# Side-chain replacements in a minibinder against Peptoniphilus GerE

The target was spore germination protein GerE from Peptoniphilus, and the sequence used may cover only one domain: MIRVSIETKSEIIKRGLQDILEGYEVLDFYKDKEKDFDILIFQDKELEELEVEKIRLIDERDLPLVVEYSLLSLGASEEEVIDAIDKTLRGHIYIEENLKKLRSDRNNKFEKLKTLNRREKKLLEEIISGKTNKEISREIYISEKTIKNNLTLVYKKLGVSGRKEIIKNYSQIKY

The starting binder had 63 residues: SQEFLEILMAVVRNHLRRFKRRPSEGLLSRIIKILEMIRKYFPKSEEAKRFIRAALRFLEENS

Predicted complex (target, then binder):
Amino acid sequence: MIRVSIETKSEIIKRGLQDILEGYEVLDFYKDKEKDFDILIFQDKELEELEVEKIRLIDERDLPLVVEYSLLSLGASEEEVIDAIDKTLRGHIYIEENLKKLRSDRNNKFEKLKTLNRREKKLLEEIISGKTNKEISREIYISEKTIKNNLTLVYKKLGVSGRKEIIKNYSQIKY
Amino acid sequence: SQEFLEILMAVVRNHLRRFKRRPSEGLLSRIIKILEMIRKYFPKSEEAKRFIRAALRFLEENS
């Protein structure tokens, strides 16, 4: 019987995993610390260096740039949890499909951002901060016509249709 | 914290039992990395120092 140790501060998450893992021996990482386990499901980032078989439950906002261990989102299905355990015990790094897609989308945005020159990046920053073309014109000493022309190219380079889509898709990448 | 030290030591003890049954370089590497973690986070703990010495002796005796 596979022994799964769970590290979480959330009683809801712990009970949810216990329900999903009926065919497993489920342990509390802190209360059962002397008991042997086969795999750890954890939330606390401080445990990421621990040399055991492990899967981290993450909020999508905390998706790391470099993946060094198996990852599940908090919304993972029962099938995804079980598949992650199986794959991880076989020596693979499992990444939930939704997280893979988010990672790919983020990487695509970074590659597009690399195509922007210094002025274009400045314009992007000003749009994200909510400034109008008129306000930007005053601050960087460029005509509104020139700003509009430059923004057309920025939209093309970023694969967006306008400034609303920039704010929606690019406002959080810098943090 | 004392609880975190106890957890790290428990994981090492678990790996040491596995190592005694079936030594491997992969498992040895895992044990050493956790011992380094203990030394890093608890450099002044006499309990941690004693544990690290005992674990290293155990590894030498069973290698």

The site on the target lay mostly in loops. It combined a hydrophobic group (F29, Y30, F37, L47 and L50) with two largely acidic stretches, one containing E34 and D36 next to the basic K33, and the other containing E46, E49, E51 and E53. Helix 1 of the starting binder lay against target F29, Y30, K33 and L50 and formed salt bridges with the first stretch. Helix 2 ran along the second.

All structures and outcomes described here were computed, and none was tested by experiment. Each variant was made from the best design so far and compared with it, and a replacement was carried forward only where stated.

1. E6K reversed the charge of a helix 1 glutamate that lay against target K33 and formed a salt bridge with it. The replacement was predicted to destabilize the complex. No reliable bound arrangement emerged, probably because an attractive pair had become two neighboring positive charges.

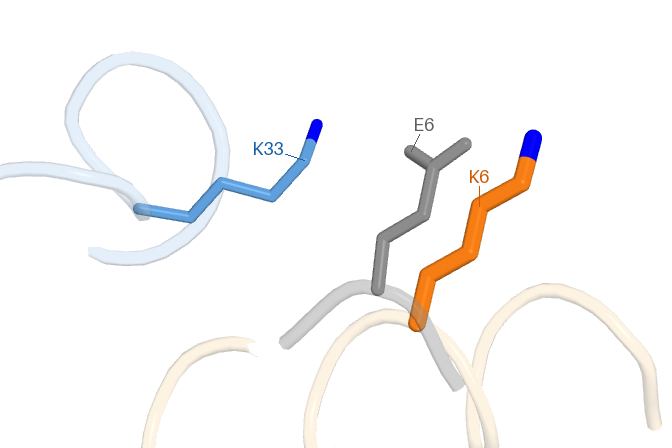
Binder E6K beside target K33, with the old side chain in gray, the new one in orange and the target residue in blue. Here and below, any dashes link polar atoms that lie close in one sampled model; the text follows the consensus of the predictions, so the two can differ.

2. K40R exchanged one basic side chain for another on helix 2, where the lysine had only grazed target E49. The result was a predicted gain, and K40R was carried forward. The arginine formed a salt bridge with E49. Its longer reach and broad guanidinium group probably let it engage a carboxylate that lysine could not hold steadily.

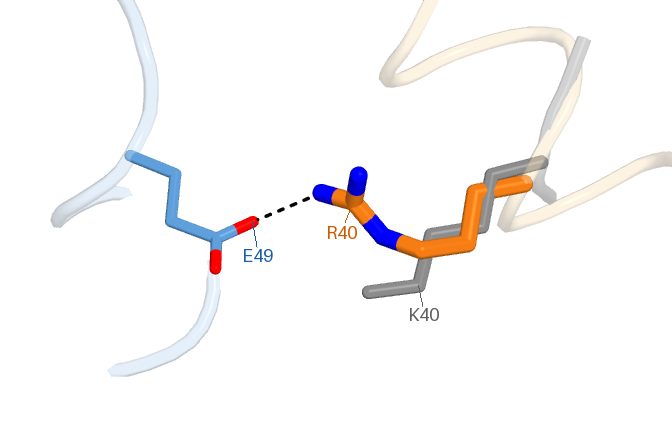
Binder K40R beside target E49.

3. R40E put an acid in place of the arginine that now paired with target E49. A large predicted loss followed, and the binder could not be placed with confidence. The likely cause was removal of the salt bridge together with repulsion between two carboxylates, consistent with a preference for positive charge opposite E49.

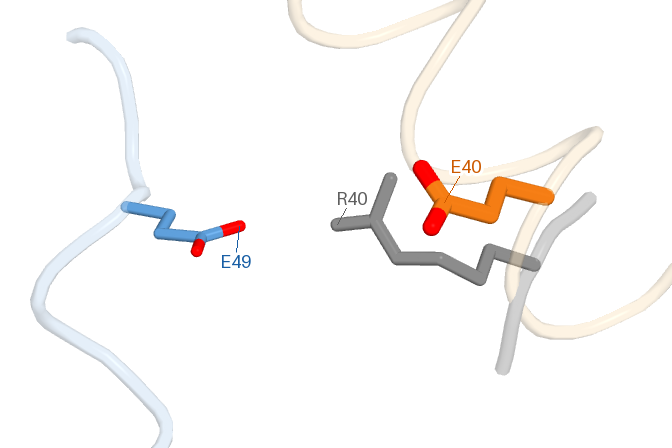
Binder R40E shown with target E49.

4. A10E introduced a longer, charged side chain where a helix 1 alanine rested against target K33. This was predicted to diminish binding sharply, and the model gave no dependable contacts. Although glutamate might in principle pair with K33, it may have been too large for the space, and target E34 presented a like charge nearby.

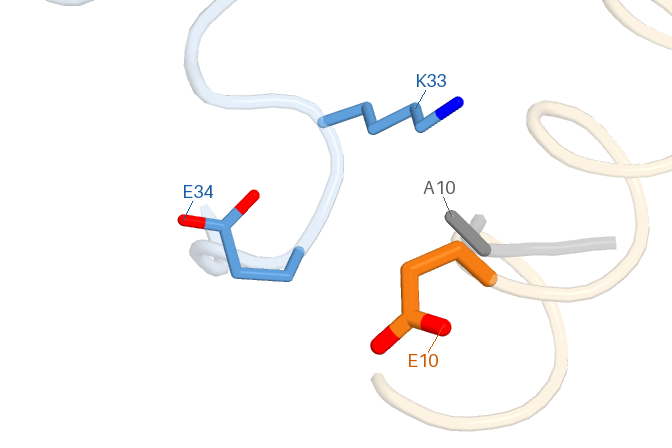
Binder A10E with target K33 and E34.

5. N14V replaced a helix 1 asparagine that hydrogen-bonded to the backbone of target E34 and K35 and lay against D36. The variant was predicted to destabilize the complex severely, leaving its geometry uncertain. A valine side chain cannot form hydrogen bonds, so the binder presumably lost an anchor on the exposed backbone of this loop.

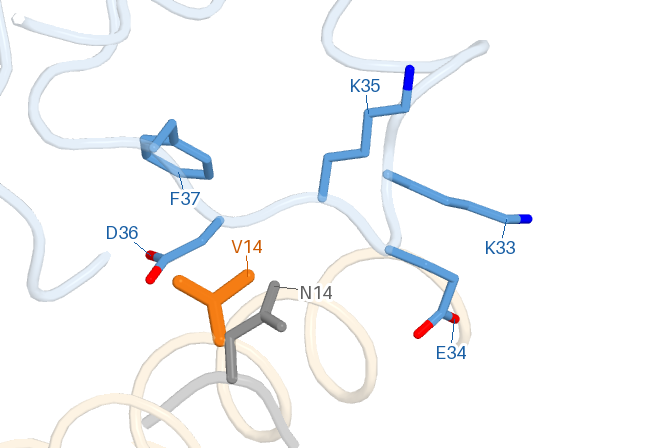
Binder N14V next to target residues K33 through F37.

6. R13K shortened the basic side chain on helix 1 that formed a salt bridge with target E34. Predicted binding was essentially unchanged, and R13 was retained. The lysine made no persistent contact with the target, which suggested that this particular salt bridge contributed little, or that a positive charge in the vicinity was enough.

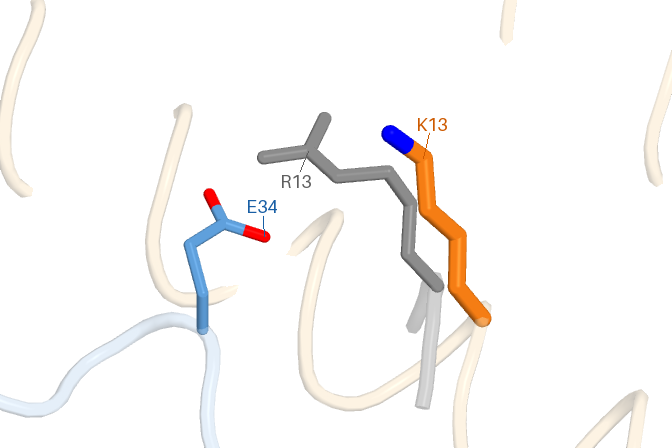
Binder R13K beside target E34.

7. E3F placed an aromatic ring near the start of helix 1, where the glutamate made only marginal contact with target Y30. The predicted loss was large. No well-defined complex was obtained, so there was no evidence that the two rings could stack, and the faint original contact did not explain the size of the effect.

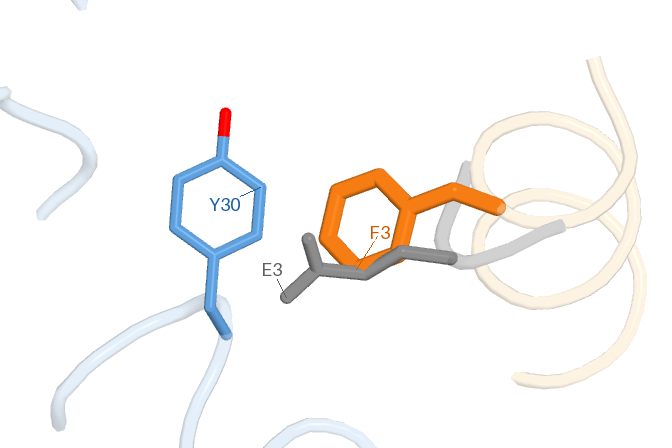
Binder E3F beside target Y30.

8. M37F substituted a rigid ring for the flexible helix 2 methionine that rested on target E49. It was predicted to diminish binding greatly, and the position of the binder became uncertain. Methionine can bend to follow a surface, whereas phenylalanine may have been too wide to fit between the helix and the target.

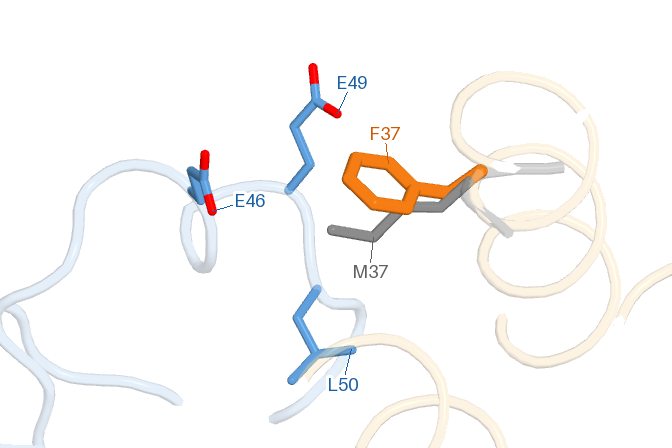
Binder M37F, laid onto the earlier design's pose, with target E46, E49 and L50.

9. M37E changed the same methionine, in contact with target E49, to a flexible acid. This too gave a large predicted loss with no trustworthy bound structure. A carboxylate would probably be repelled by the acidic residues around it. Together, the two replacements suggested that position 37 needed a side chain both nonpolar and pliable.

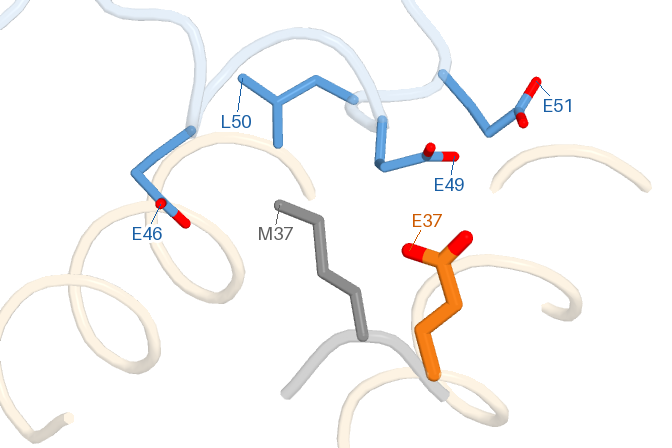
Binder M37E with target E46, E49, L50 and E51.

10. R30N put a short, neutral amide in place of a helix 2 arginine that lay along target E51 and formed a salt bridge with E53. The complex was predicted to be strongly destabilized, and new contacts could not be assigned. Asparagine probably lacked both the length to cover E51 and the charge to hold E53.

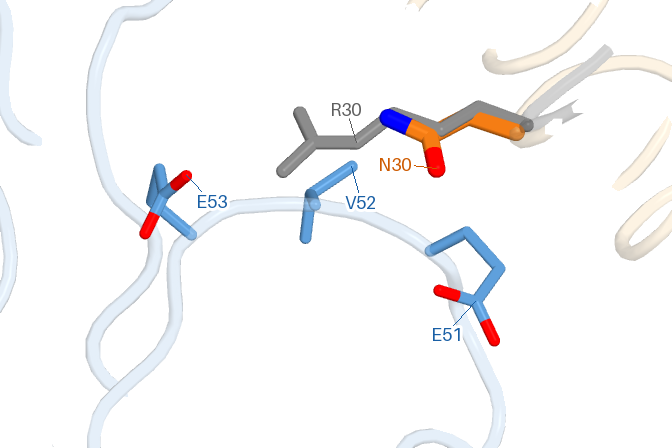
Binder R30N with target E51, V52 and E53.

11. Y41F removed the hydroxyl from a helix 2 tyrosine that lightly brushed target E46 and E49. Small as it was, the change brought a large predicted loss and left the binding mode unresolved. The hydroxyl may have had a polar role at this edge of the site, although the contacts at this stage did not establish one.

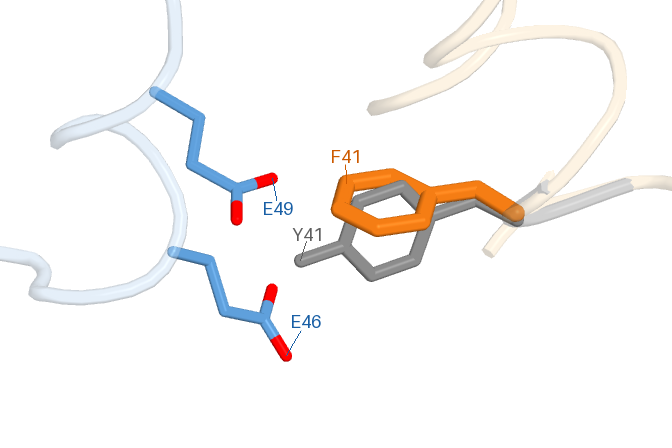
Binder Y41F, superimposed on the earlier design's pose, with target E46 and E49.

12. E6R placed arginine at the helix 1 position whose glutamate paired with target K33. The replacement was predicted to diminish binding. The arginine formed a salt bridge with target E34 instead, but this apparently did not make up for losing the original pair and bringing a positive charge close to K33.

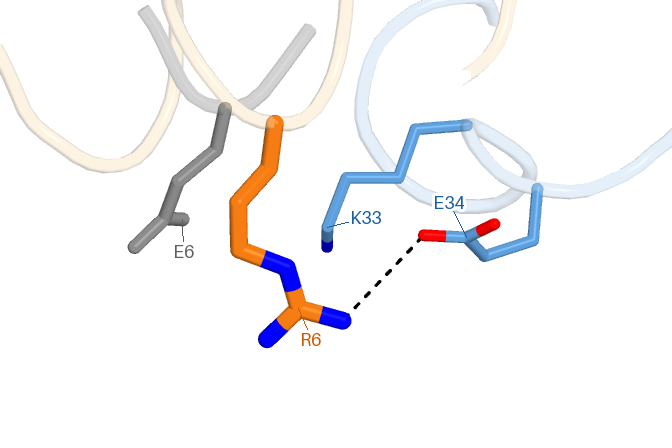
Binder E6R with target K33 and E34.

13. L8I moved the branch point of a helix 1 side chain that scarcely reached target L50. The variant was predicted to stabilize the complex and became the best design so far, carrying L8I/K40R. The isoleucine packed against L50. Elsewhere, binder V11 gained contact with target F37 and binder Y41 formed a hydrogen bond to the backbone of target E46, while binder H15 lost its hydrogen bond to the backbone of target E51. The new shape probably let the binder settle more closely onto the hydrophobic patch.

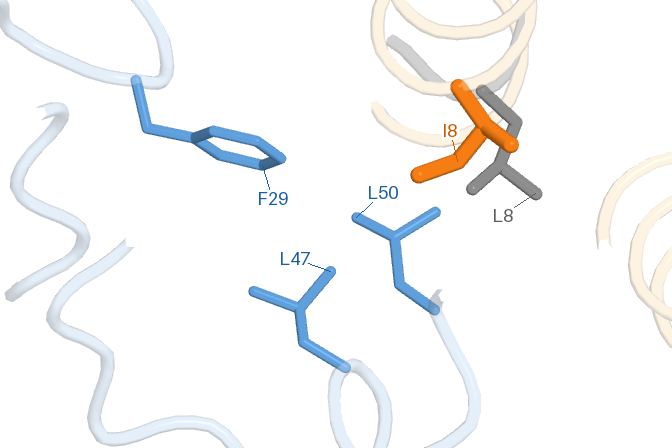
Binder L8I with target F29, L47 and L50.

14. R30Y introduced a large, neutral ring in place of the arginine that contacted target E51 and paired with E53. Predicted binding fell steeply, and no convincing placement was found. Since both tyrosine and asparagine fared badly here, bulk and polarity appeared to be no substitute for a positive charge on a long, flexible side chain.

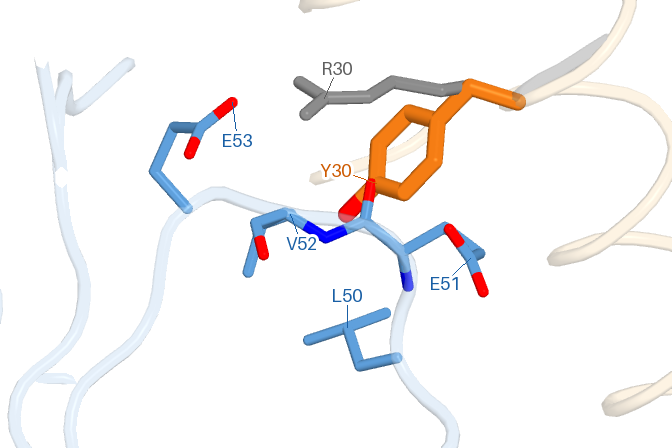
Binder R30Y, laid onto the earlier design's pose, with target L50, E51, V52 and E53.

15. V11F enlarged a helix 1 valine that sat against target F37 and L50. The outcome was a large predicted loss, with no reliable model of the interface. Valine probably filled the available space already, so a ring would have held the helix away from the target despite its suitably hydrophobic character.

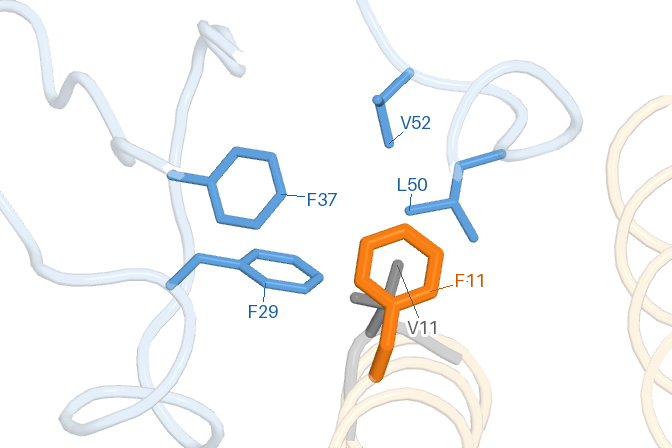
Binder V11F among target F29, F37, L50 and V52.

16. E6T exchanged the glutamate paired with target K33 for a short, uncharged residue. This was predicted to destabilize the complex greatly, and the bound geometry was undetermined. All three replacements at position 6 removed the acid facing K33, a plausible shared cause of their losses. Threonine also favors helices less than lysine or arginine does, which may have added to the cost.

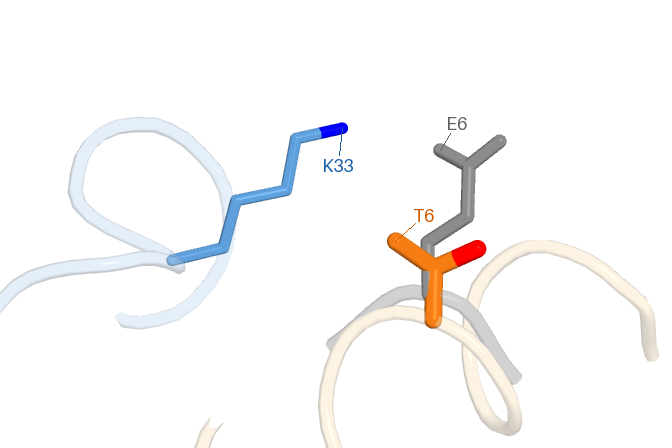
Binder E6T beside target K33.

17. I7A cut back to a methyl group the helix 1 isoleucine that contacted target F29, Y30 and K33. It was predicted to boost binding substantially, making I7A/L8I/K40R the best design so far. The alanine still touched F29 and Y30. Binder E3 now rested on target Y30, and binder E6 and A10 on target K33, although E6 lost its salt bridge. The isoleucine had probably acted as a wedge, and its removal let neighboring turns of the helix approach the target.

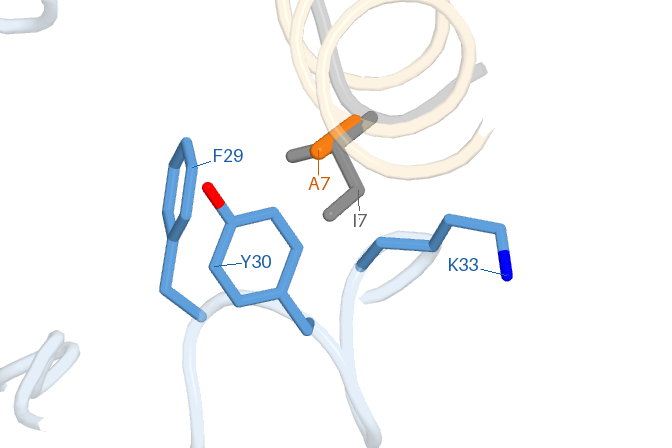
Binder I7A with target F29, Y30 and K33.

18. E3F was tested again in this new background, where the glutamate lay against target Y30. The result was a predicted loss, though a less severe one than in variant 7. The phenylalanine made only glancing contact with Y30. In both backgrounds, a ring may have been poorly placed to pack there, whereas glutamate generally suits the first turn of a helix.

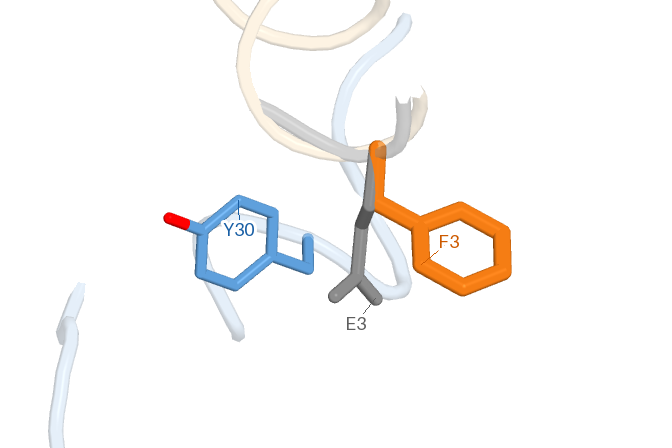
Binder E3F shown with target Y30.

19. I34V removed one carbon from a helix 2 isoleucine in contact with target L50 and E51. The predicted effect was neutral, and I34 was kept. Valine preserved both contacts, and binder H15 regained its hydrogen bond to the backbone of target E51. Either branched side chain seemed sufficient to cover this part of the site.

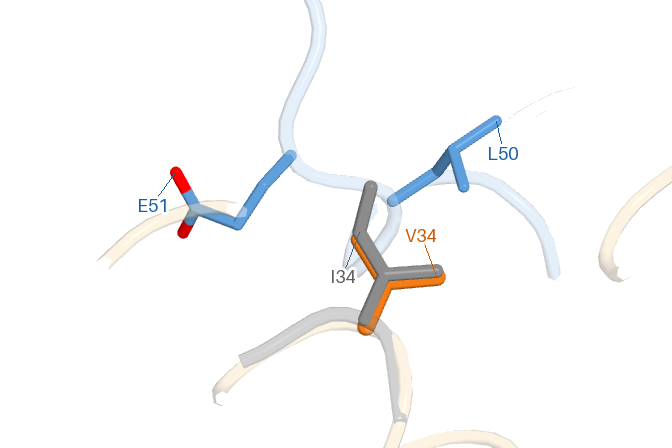
Binder I34V with target L50 and E51.

The best design overall was variant 17, carrying I7A/L8I/K40R: SQEFLEAIMAVVRNHLRRFKRRPSEGLLSRIIKILEMIRRYFPKSEEAKRFIRAALRFLEENS

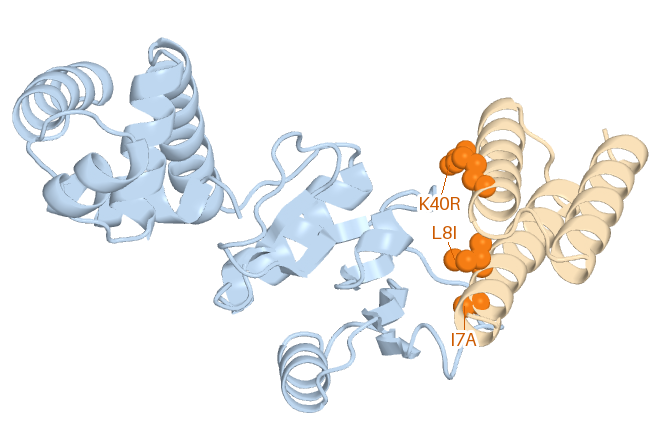
The final complex, with the target in pale blue, the binder in pale orange and the side chains changed by I7A/L8I/K40R as orange spheres.

This design showed a large predicted gain over the start and had a confidently modelled interface. At its center, the predictions favored small or medium nonpolar side chains that fitted closely. On helix 1 these were A7 against target F29 and Y30, I8 against L50, A10 against K33 and E34, and V11 against F29, F37 and L50. On helix 2 they were isoleucine or valine at position 34, against target L50 and E51, and the flexible M37, against E49 and L50.

Around that center, the predictions favored specific polar groups. These were arginines at binder positions 30 and 40 to reach target E53 and E49, asparagine at 14 to bond with the backbone of target E34, and tyrosine at 41 to bond with the backbone of target E46. Glutamate was preferred at binder positions 3 and 6, beside target Y30 and K33, while position 13 accepted lysine as well as arginine. Binder F4 also contacted target E46 and L47, binder R18 paired with target D36, and binder K33 lay on target E51, but these positions were not varied.

The predictions disfavored phenylalanine at binder positions 3, 11, 37 and 41, acids at 10, 37 and 40, a basic residue or threonine at 6, and loss of the N14 amide or the R30 charge. Overall, they favored a binder compact enough at its center to sit close to the hydrophobic patch, with long basic side chains reaching the acidic rim.